Q: The target is an antibiotic biosynthesis monooxygenase from Acetobacteraceae: MFTIVRKFRLTRGAAEEVARRVQEGFVPLLRELPGFRGYYLFDGGPDVLVSIRIFDTADEALASNETAANWIRDNILEFVKGMPEVMAGDVLVTASSLP

The starting minibinder is: MSWEAIIDLIIYGLLYISYIVEKRKELTEKQIKQLEQDLRIIKKFIKELEKYIKEKGSSKKLRKKLKKYEKRFKKLSKIVKKFRKEYEKRKS

Here is the predicted structure of the unmutated complex.
Amino acid sequence: MFTIVRKFRLTRGAAEEVARRVQEGFVPLLRELPGFRGYYLFDGGPDVLVSIRIFDTADEALASNETAANWIRDNILEFVKGMPEVMAGDVLVTASSLP
Amino acid sequence: MSWEAIIDLIIYGLLYISYIVEKRKELTEKQIKQLEQDLRIIKKFIKELEKYIKEKGSSKKLRKKLKKYEKRFKKLSKIVKKFRKEYEKRKS
């Protein structure tokens, strides 16, 4: 399992609108991608959002990069300030609550 | 940094810089400096991707992507240089 993490700095007050667009437009797109396992977008502080994309394999996660970049260009790039911070790697430990 | 993260950053960085330069007639010196720094970072990661491809062998798809990134990078570098030259003319 493989994870890509991006930290986005946003224009003032844009986090709510970005989250709404991600929920309505990006999440359905991700669900159609091969190997898609999960997605989280969380509040990283004042005008900061952090996204987590999780896939079965590194190749499938890598294949999602252009899809994600194109969606961001077309839908939310007007709200983004500067280049994101990016981390990615193999999932070494998994755990979840409850069966 | 994993090579998957390197590719993600290259793709996003090129799109971000393209968005900034295509939407504006003029840039401040601070904006130009930031774009010049961003281009240096992207150039470094393109070079790292080149090295990875050379050392590991490569698919035709990955080599084609690298050529695409290099072409986009060169185009954007020329545009940012134009903004720098125009800024220097205004400053004098």

A: Every structure and outcome here is a computed prediction, not a laboratory measurement.

Q: With the starting binder as the reference, what do Glu4Lys, Asp8Val and Asp38Asn do?

A: This mutant ranks far lower. In the binder's first helix, Glu4 rests against target Phe2 and Leu62, and Asp8 forms salt bridges with target Arg6 and Arg53. In its second helix, Asp38 touches target Met83. Removing three acids and adding a lysine may suit an arginine-bearing site poorly, but the mutant has no reliable pose to show this.

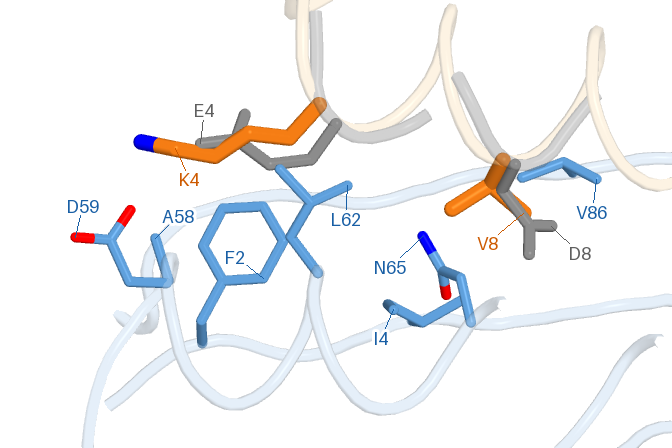
Asp8Val and Glu4Lys near target Phe2, Leu62, Asn65 and Val86, with old side chains gray, new ones orange and target residues blue. Here and below, any dashes link polar atoms that lie close in one sampled model; a bond that most other predictions lack is treated as absent in the text.

Q: What about Tyr19Thr alone?

A: It is predicted to impair binding. Binder Tyr19, late in the first helix, lies against target Leu77 and Glu78. The mutant's placement is uncertain, but threonine may be too short to reach them, and its branching is less favorable in a helix.

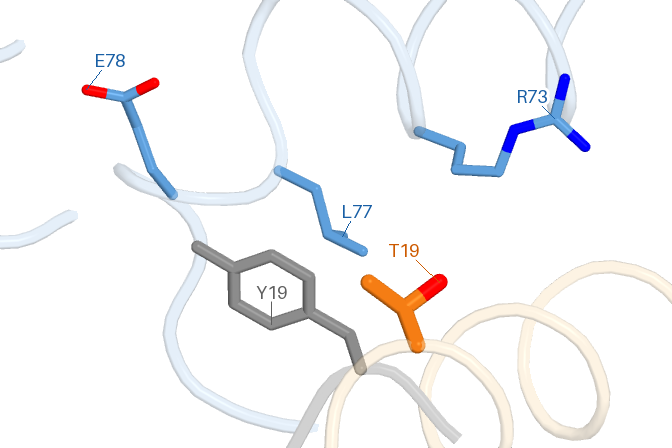
Tyr19Thr beside target Arg73, Leu77 and Glu78.

Q: How do Ala5Phe, Ile7Met and Tyr16Gln fare?

A: They come out far behind in the prediction. Binder Ala5 only grazes target Val86 and Ala88, and Ile7 meets target Leu62. Binder Tyr16 lies along the target loop at Lys81 and Gly82, hydrogen bonding to the latter's backbone. Phenylalanine might crowd the strand, or glutamine might cover the loop poorly, but without a dependable pose the cause stays open.

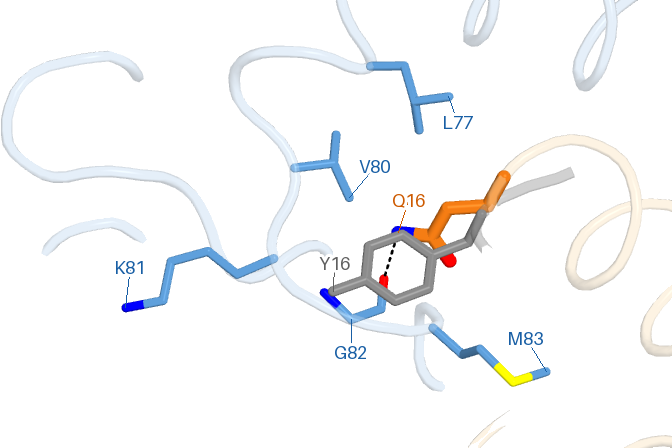
Tyr16Gln with target Lys81, Gly82 and Met83.

Q: And Glu4Asp, Tyr16Val and Tyr19Gln?

A: These are expected to reduce affinity sharply. The mutant shortens the side chain facing target Phe2 and Leu62 and removes both rings along the target stretch from Leu77 to Gly82. Lost packing is plausible, though the new contacts are unresolved and the substitutions cannot be separated.

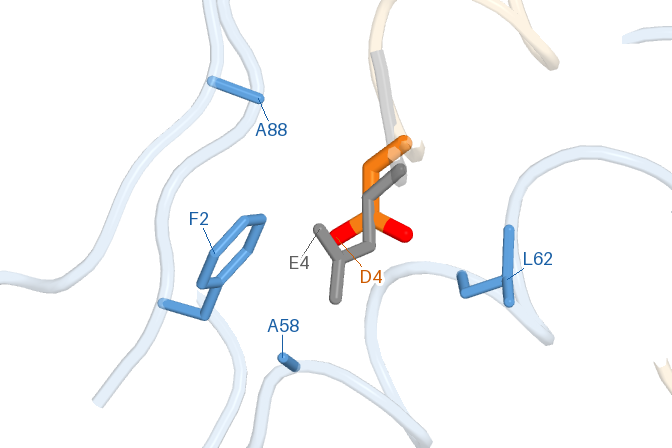
Glu4Asp near target Phe2, Ala58 and Leu62.

Q: What happens with Asp8Thr, Tyr16Arg and Ser18Gly?

A: The ranking is about unchanged, so the reference stays. Binder Thr8 trades the salt bridges for a hydrogen bond to target Asn65 and still touches target Val86. Binder Arg16 keeps contact with target Gly82 but loses the backbone hydrogen bond and the Lys81 contact. Position 18 has no steady partner either way. The salt bridges appear dispensable, at least in this combination.

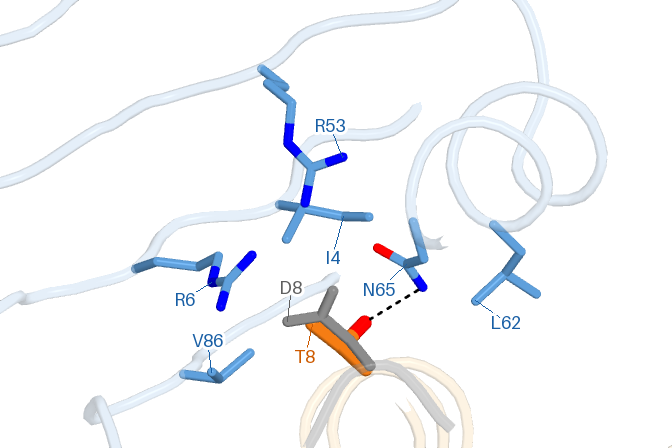
Asp8Thr among target Arg6, Arg53, Asn65 and Val86.

Q: What do Glu4Phe, Asp8Ile and Tyr12Met give?

A: A mutant that ranks lower and has no clear pose. Binder Tyr12, midway along the first helix, sits among target Phe8, Ile72, Leu77, Met83 and Pro84. Flexible methionine may fill that hydrophobic patch less well, and isoleucine at position 8 offers no polar group. Phenylalanine beside target Phe2 and Leu62 could also contribute.

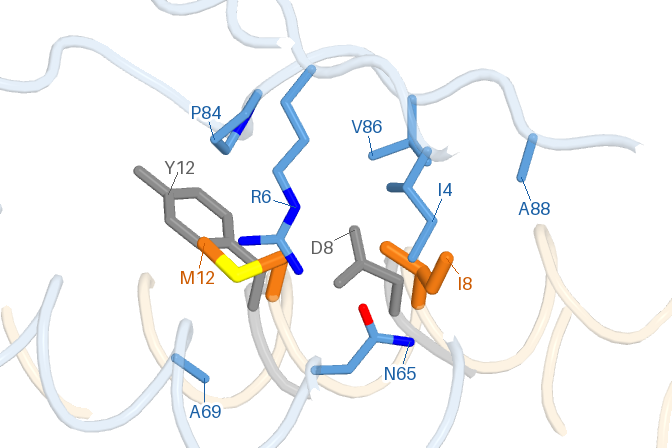
Tyr12Met and Asp8Ile near target Arg6, Asn65, Pro84 and Val86.

Q: How does Tyr69Phe, in the binder's third helix, compare?

A: It ranks about level and is not kept. The tyrosine only brushes target Glu66, and phenylalanine makes no lasting contact, so the hydroxyl seems to add little.

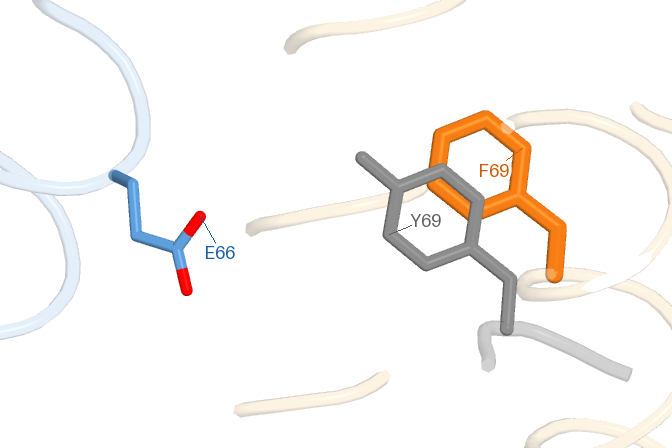
Binder Tyr69Phe and target Glu66.

Q: And Leu9Ala?

A: Predicted binding hardly changes, and the reference stands. Binder Leu9 leans on target Met83, whereas alanine just reaches target Val86. A large side chain appears unnecessary at this first-helix position.

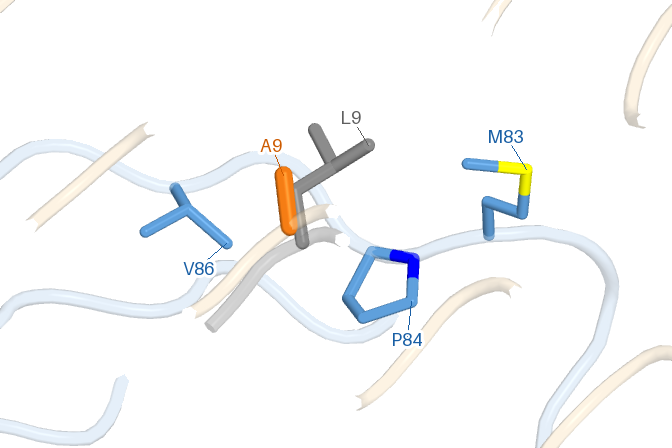
Leu9Ala beside target Met83, Pro84 and Val86.

Q: What does Tyr16Trp do?

A: It is expected to reduce affinity. Tryptophan is bulkier and lacks tyrosine's hydroxyl, so it may fit poorly along target Lys81 and Gly82 or miss the backbone hydrogen bond. The modelled complex is too uncertain to tell.

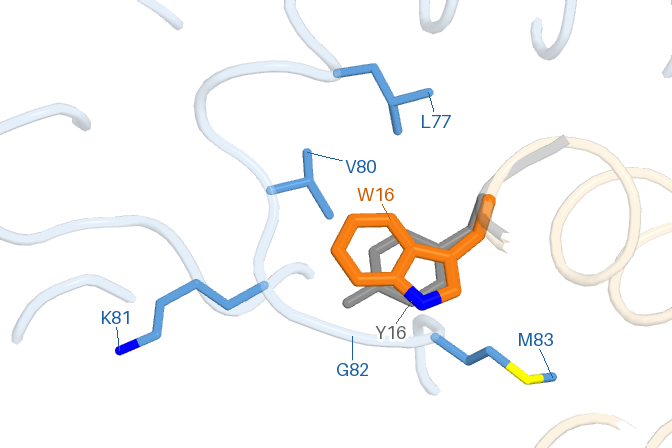
Tyr16Trp with target Val80, Lys81, Gly82 and Met83.

Q: What about Lys65Tyr in the binder?

A: It comes out roughly even and is not carried forward. Neither side chain at this third-helix position engages the target steadily, which probably explains the tolerance.

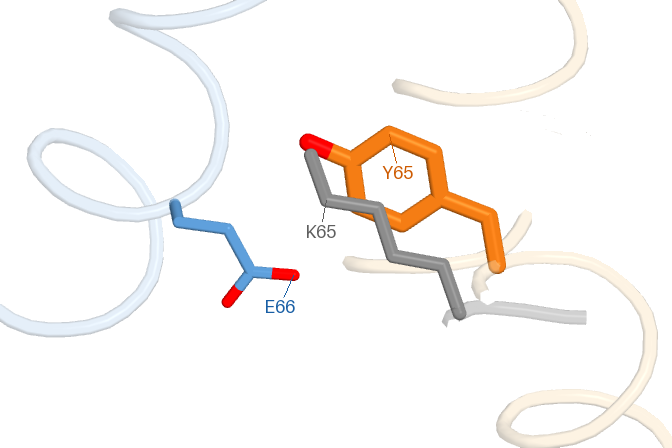
Binder Lys65Tyr and target Glu66.

Q: How does Tyr12Asn fare?

A: It comes out behind in the prediction, with no trustworthy pose. Small, polar asparagine probably cannot replace the ring against target Phe8, Ile72, Leu77, Met83 and Pro84. As a lone substitution, it ties the loss to binder position 12.

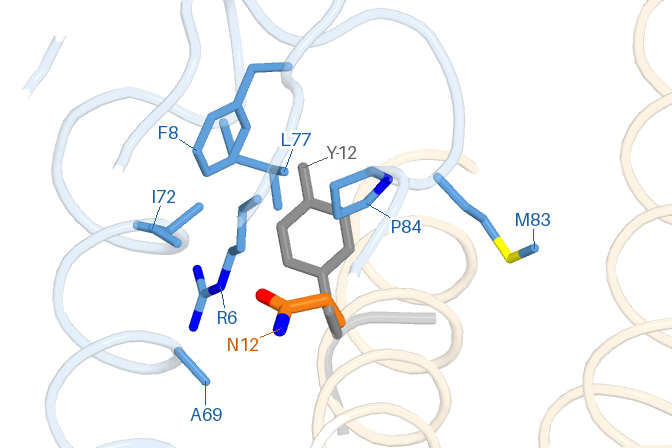
Tyr12Asn among target Phe8, Ile72, Leu77 and Pro84.

Q: And Asp8Thr with Tyr19His?

A: This pair ranks higher and becomes the reference. Binder Thr8 again swaps the salt bridges for a hydrogen bond to target Asn65, while His19 keeps target Leu77 and releases Glu78. Binder Ile11 now reaches target Asn65, and Leu15 gains target Arg73 and Leu77, while binder Leu9 and Tyr12 leave target Met83. The first helix may be settling better against the target's helical surface, though neither substitution can take sole credit.

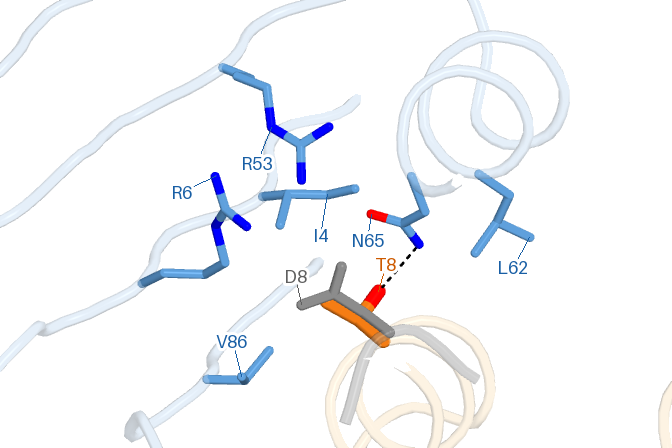
Asp8Thr with target Arg6, Arg53, Asn65 and Val86.

Q: On that reference, what do Leu9Ala, Tyr12Phe and Ile46Leu do?

A: They are predicted to improve binding, and all three are kept. In the outgoing reference, binder Tyr12 hydrogen bonds to target Arg6 and the Asn65 backbone. Phenylalanine gives up those bonds and the target Pro84 contact but still nestles against target Arg6, Ala68, Ala69 and Ile72, suggesting that the ring matters more than the hydroxyl. Binder Ala9 touches target Val86 as leucine does, position 46 stays off the interface, and Tyr16 gains target Val80. The contacts do not reveal which substitution drives the gain.

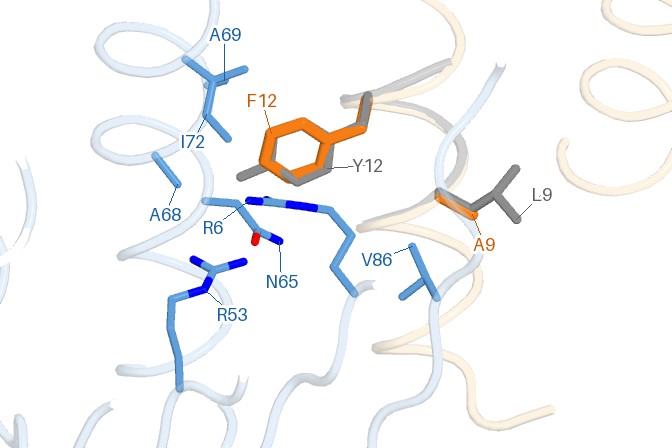
Tyr12Phe and Leu9Ala near target Arg6, Ala68, Ile72 and Val86.

Q: What about Phe12Arg with Leu15Phe?

A: The mutant ranks far lower and cannot be placed reliably. Arginine would bring a positive charge into a largely nonpolar patch beside target Arg6. Binder Leu15, a helical turn further on, fits against target Ala69, Arg73 and Leu77, where a rigid ring may be awkward. Either could be responsible.

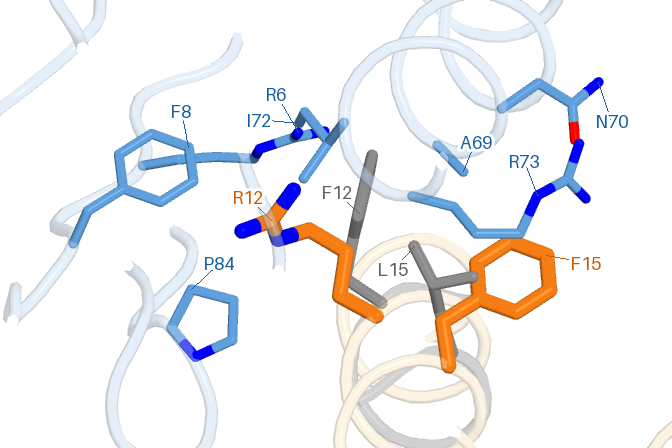
Phe12Arg and Leu15Phe near target Arg6, Ala69, Ile72 and Arg73.

Q: And Phe12Trp with Leu15Phe?

A: A large drop in affinity is expected. Binder Trp12 touches target Arg6, Ile72 and Pro84 but loses Ala68 and Ala69. Binder Phe15 exchanges target Leu77 for Asn70, and Tyr16 loses target Val80. The larger side chains may keep the helix from seating properly.

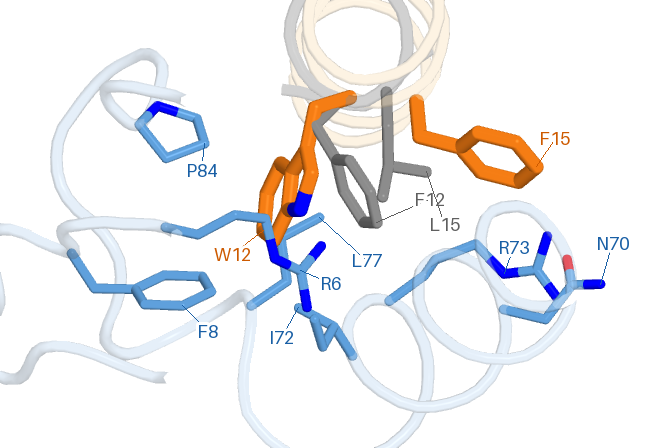
Phe12Trp and Leu15Phe among target Arg6, Asn70, Ile72 and Leu77.

Q: How does Leu15Phe fare with Arg24Gln?

A: It comes out far behind in the prediction. Binder Phe15 meets target Ala69 and Asn70, abandoning Arg73 and Leu77. Binder Tyr16 shifts from target Val80, Lys81 and Met83 onto Leu77. Position 24, in a binder loop, has no stable target contact before or after, so Leu15Phe is the likelier cause.

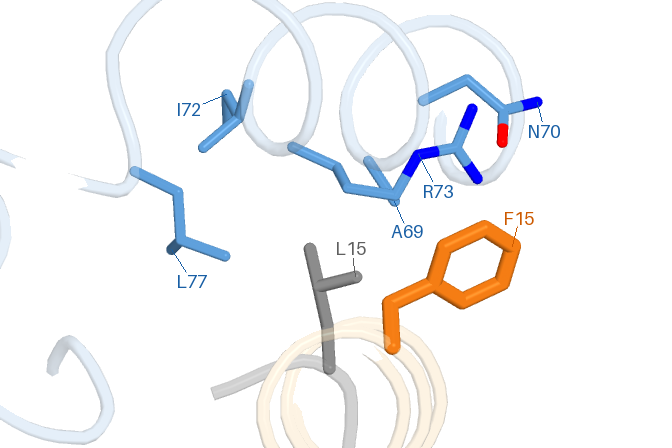
Leu15Phe beside target Ala69, Asn70, Arg73 and Leu77.

Q: What does Ser2Asn do?

A: It is expected to enhance affinity and joins the reference. In the loop before the binder's first helix, serine and asparagine both hydrogen bond to the backbone of target Ala88, as suits small polar residues beside a strand. Elsewhere, binder Ile7 loses target Leu62. These contacts do not explain the improvement.

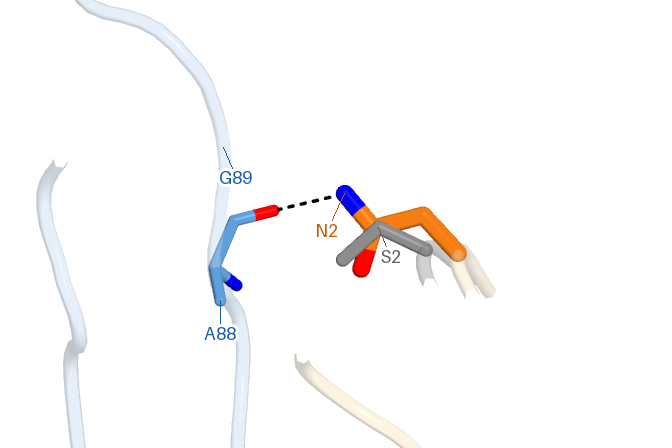
Ser2Asn beside target Ala88 and Gly89.

Q: With Asn2 in place, what do Phe12Trp and Leu15Phe do?

A: They are again predicted to impair binding severely. Binder Trp12 keeps target Ala69, Ile72 and Pro84 but loses Arg6, Asn65 and Ala68. Binder Phe15 trades target Arg73 and Leu77 for Asn70, and Tyr16 loses target Val80 and Lys81. Excess bulk remains a plausible reason.

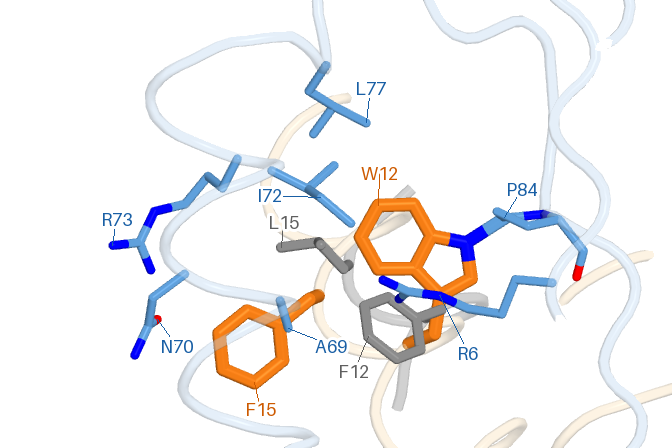
Phe12Trp and Leu15Phe near target Ala69, Asn70, Ile72 and Pro84.

Q: And Leu15Phe, Tyr16Arg and Asp38Ser?

A: This mutant ranks far lower, with no settled pose. It alters the leucine facing target Ala69, Arg73 and Leu77, the tyrosine along target Val80 to Met83, and the aspartate touching Met83. Tyr16Arg is tolerated in an earlier combination, whereas every mutant carrying Leu15Phe falls far behind. That points toward the phenylalanine without isolating it.

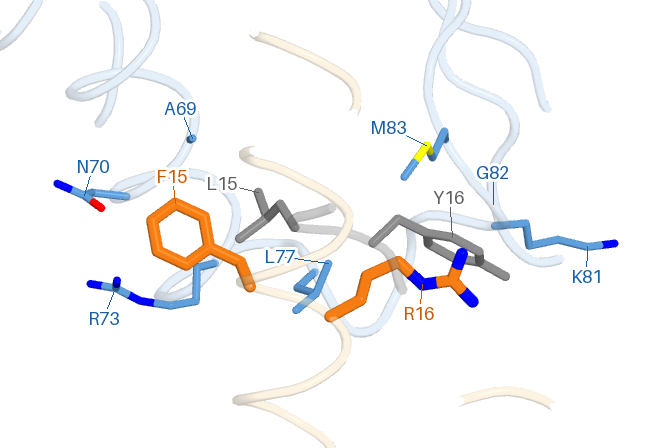
Tyr16Arg and Leu15Phe with target Arg73, Leu77, Gly82 and Met83.

Q: Which design is best overall?

A: The one carrying Ser2Asn, Asp8Thr, Leu9Ala, Tyr12Phe, Tyr19His and Ile46Leu. It ranks far higher than the start, and its interface is predicted with confidence: MNWEAIITAIIFGLLYISHIVEKRKELTEKQIKQLEQDLRIIKKFLKELEKYIKEKGSSKKLRKKLKKYEKRFKKLSKIVKKFRKEYEKRKS

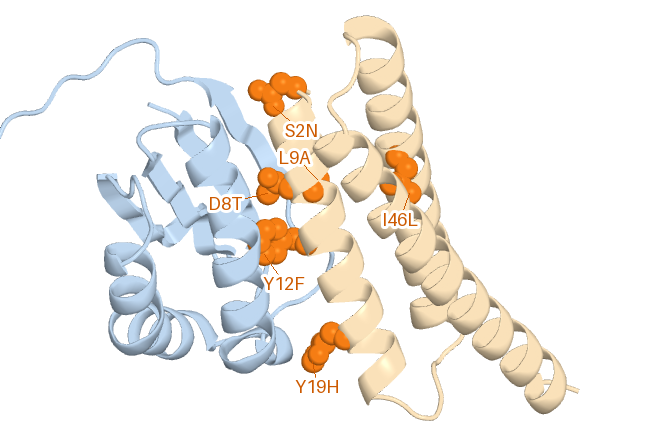
The final complex, with the target pale blue, the binder pale orange and side chains that differ from the start as orange spheres.

Q: What does this target want from a binder?

A: The predictions favor one helix carrying most of the interface, centered on well-sized hydrophobic residues: Phe12 against target Arg6, Ala68, Ala69, Ile72 and Pro84, and Leu15 against target Ala69, Arg73 and Leu77. Hydrogen bonds flank them, from Asn2 to the target Ala88 backbone, Thr8 to target Asn65, and Tyr16 to the target Gly82 backbone. Alanine suffices at position 9, and His19 keeps a ring on target Leu77. Binder Trp3 and Glu4 cover target Leu62, while Asp38, Ile41 and Ile42 in the second helix gather around target Met83.

Salt bridges to the target's arginines appear optional. The predictions disfavor asparagine at binder position 12, tryptophan at 16 and threonine at 19. On the evidence of combined substitutions, they also argue against phenylalanine at 15 and, less clearly, arginine or tryptophan at 12.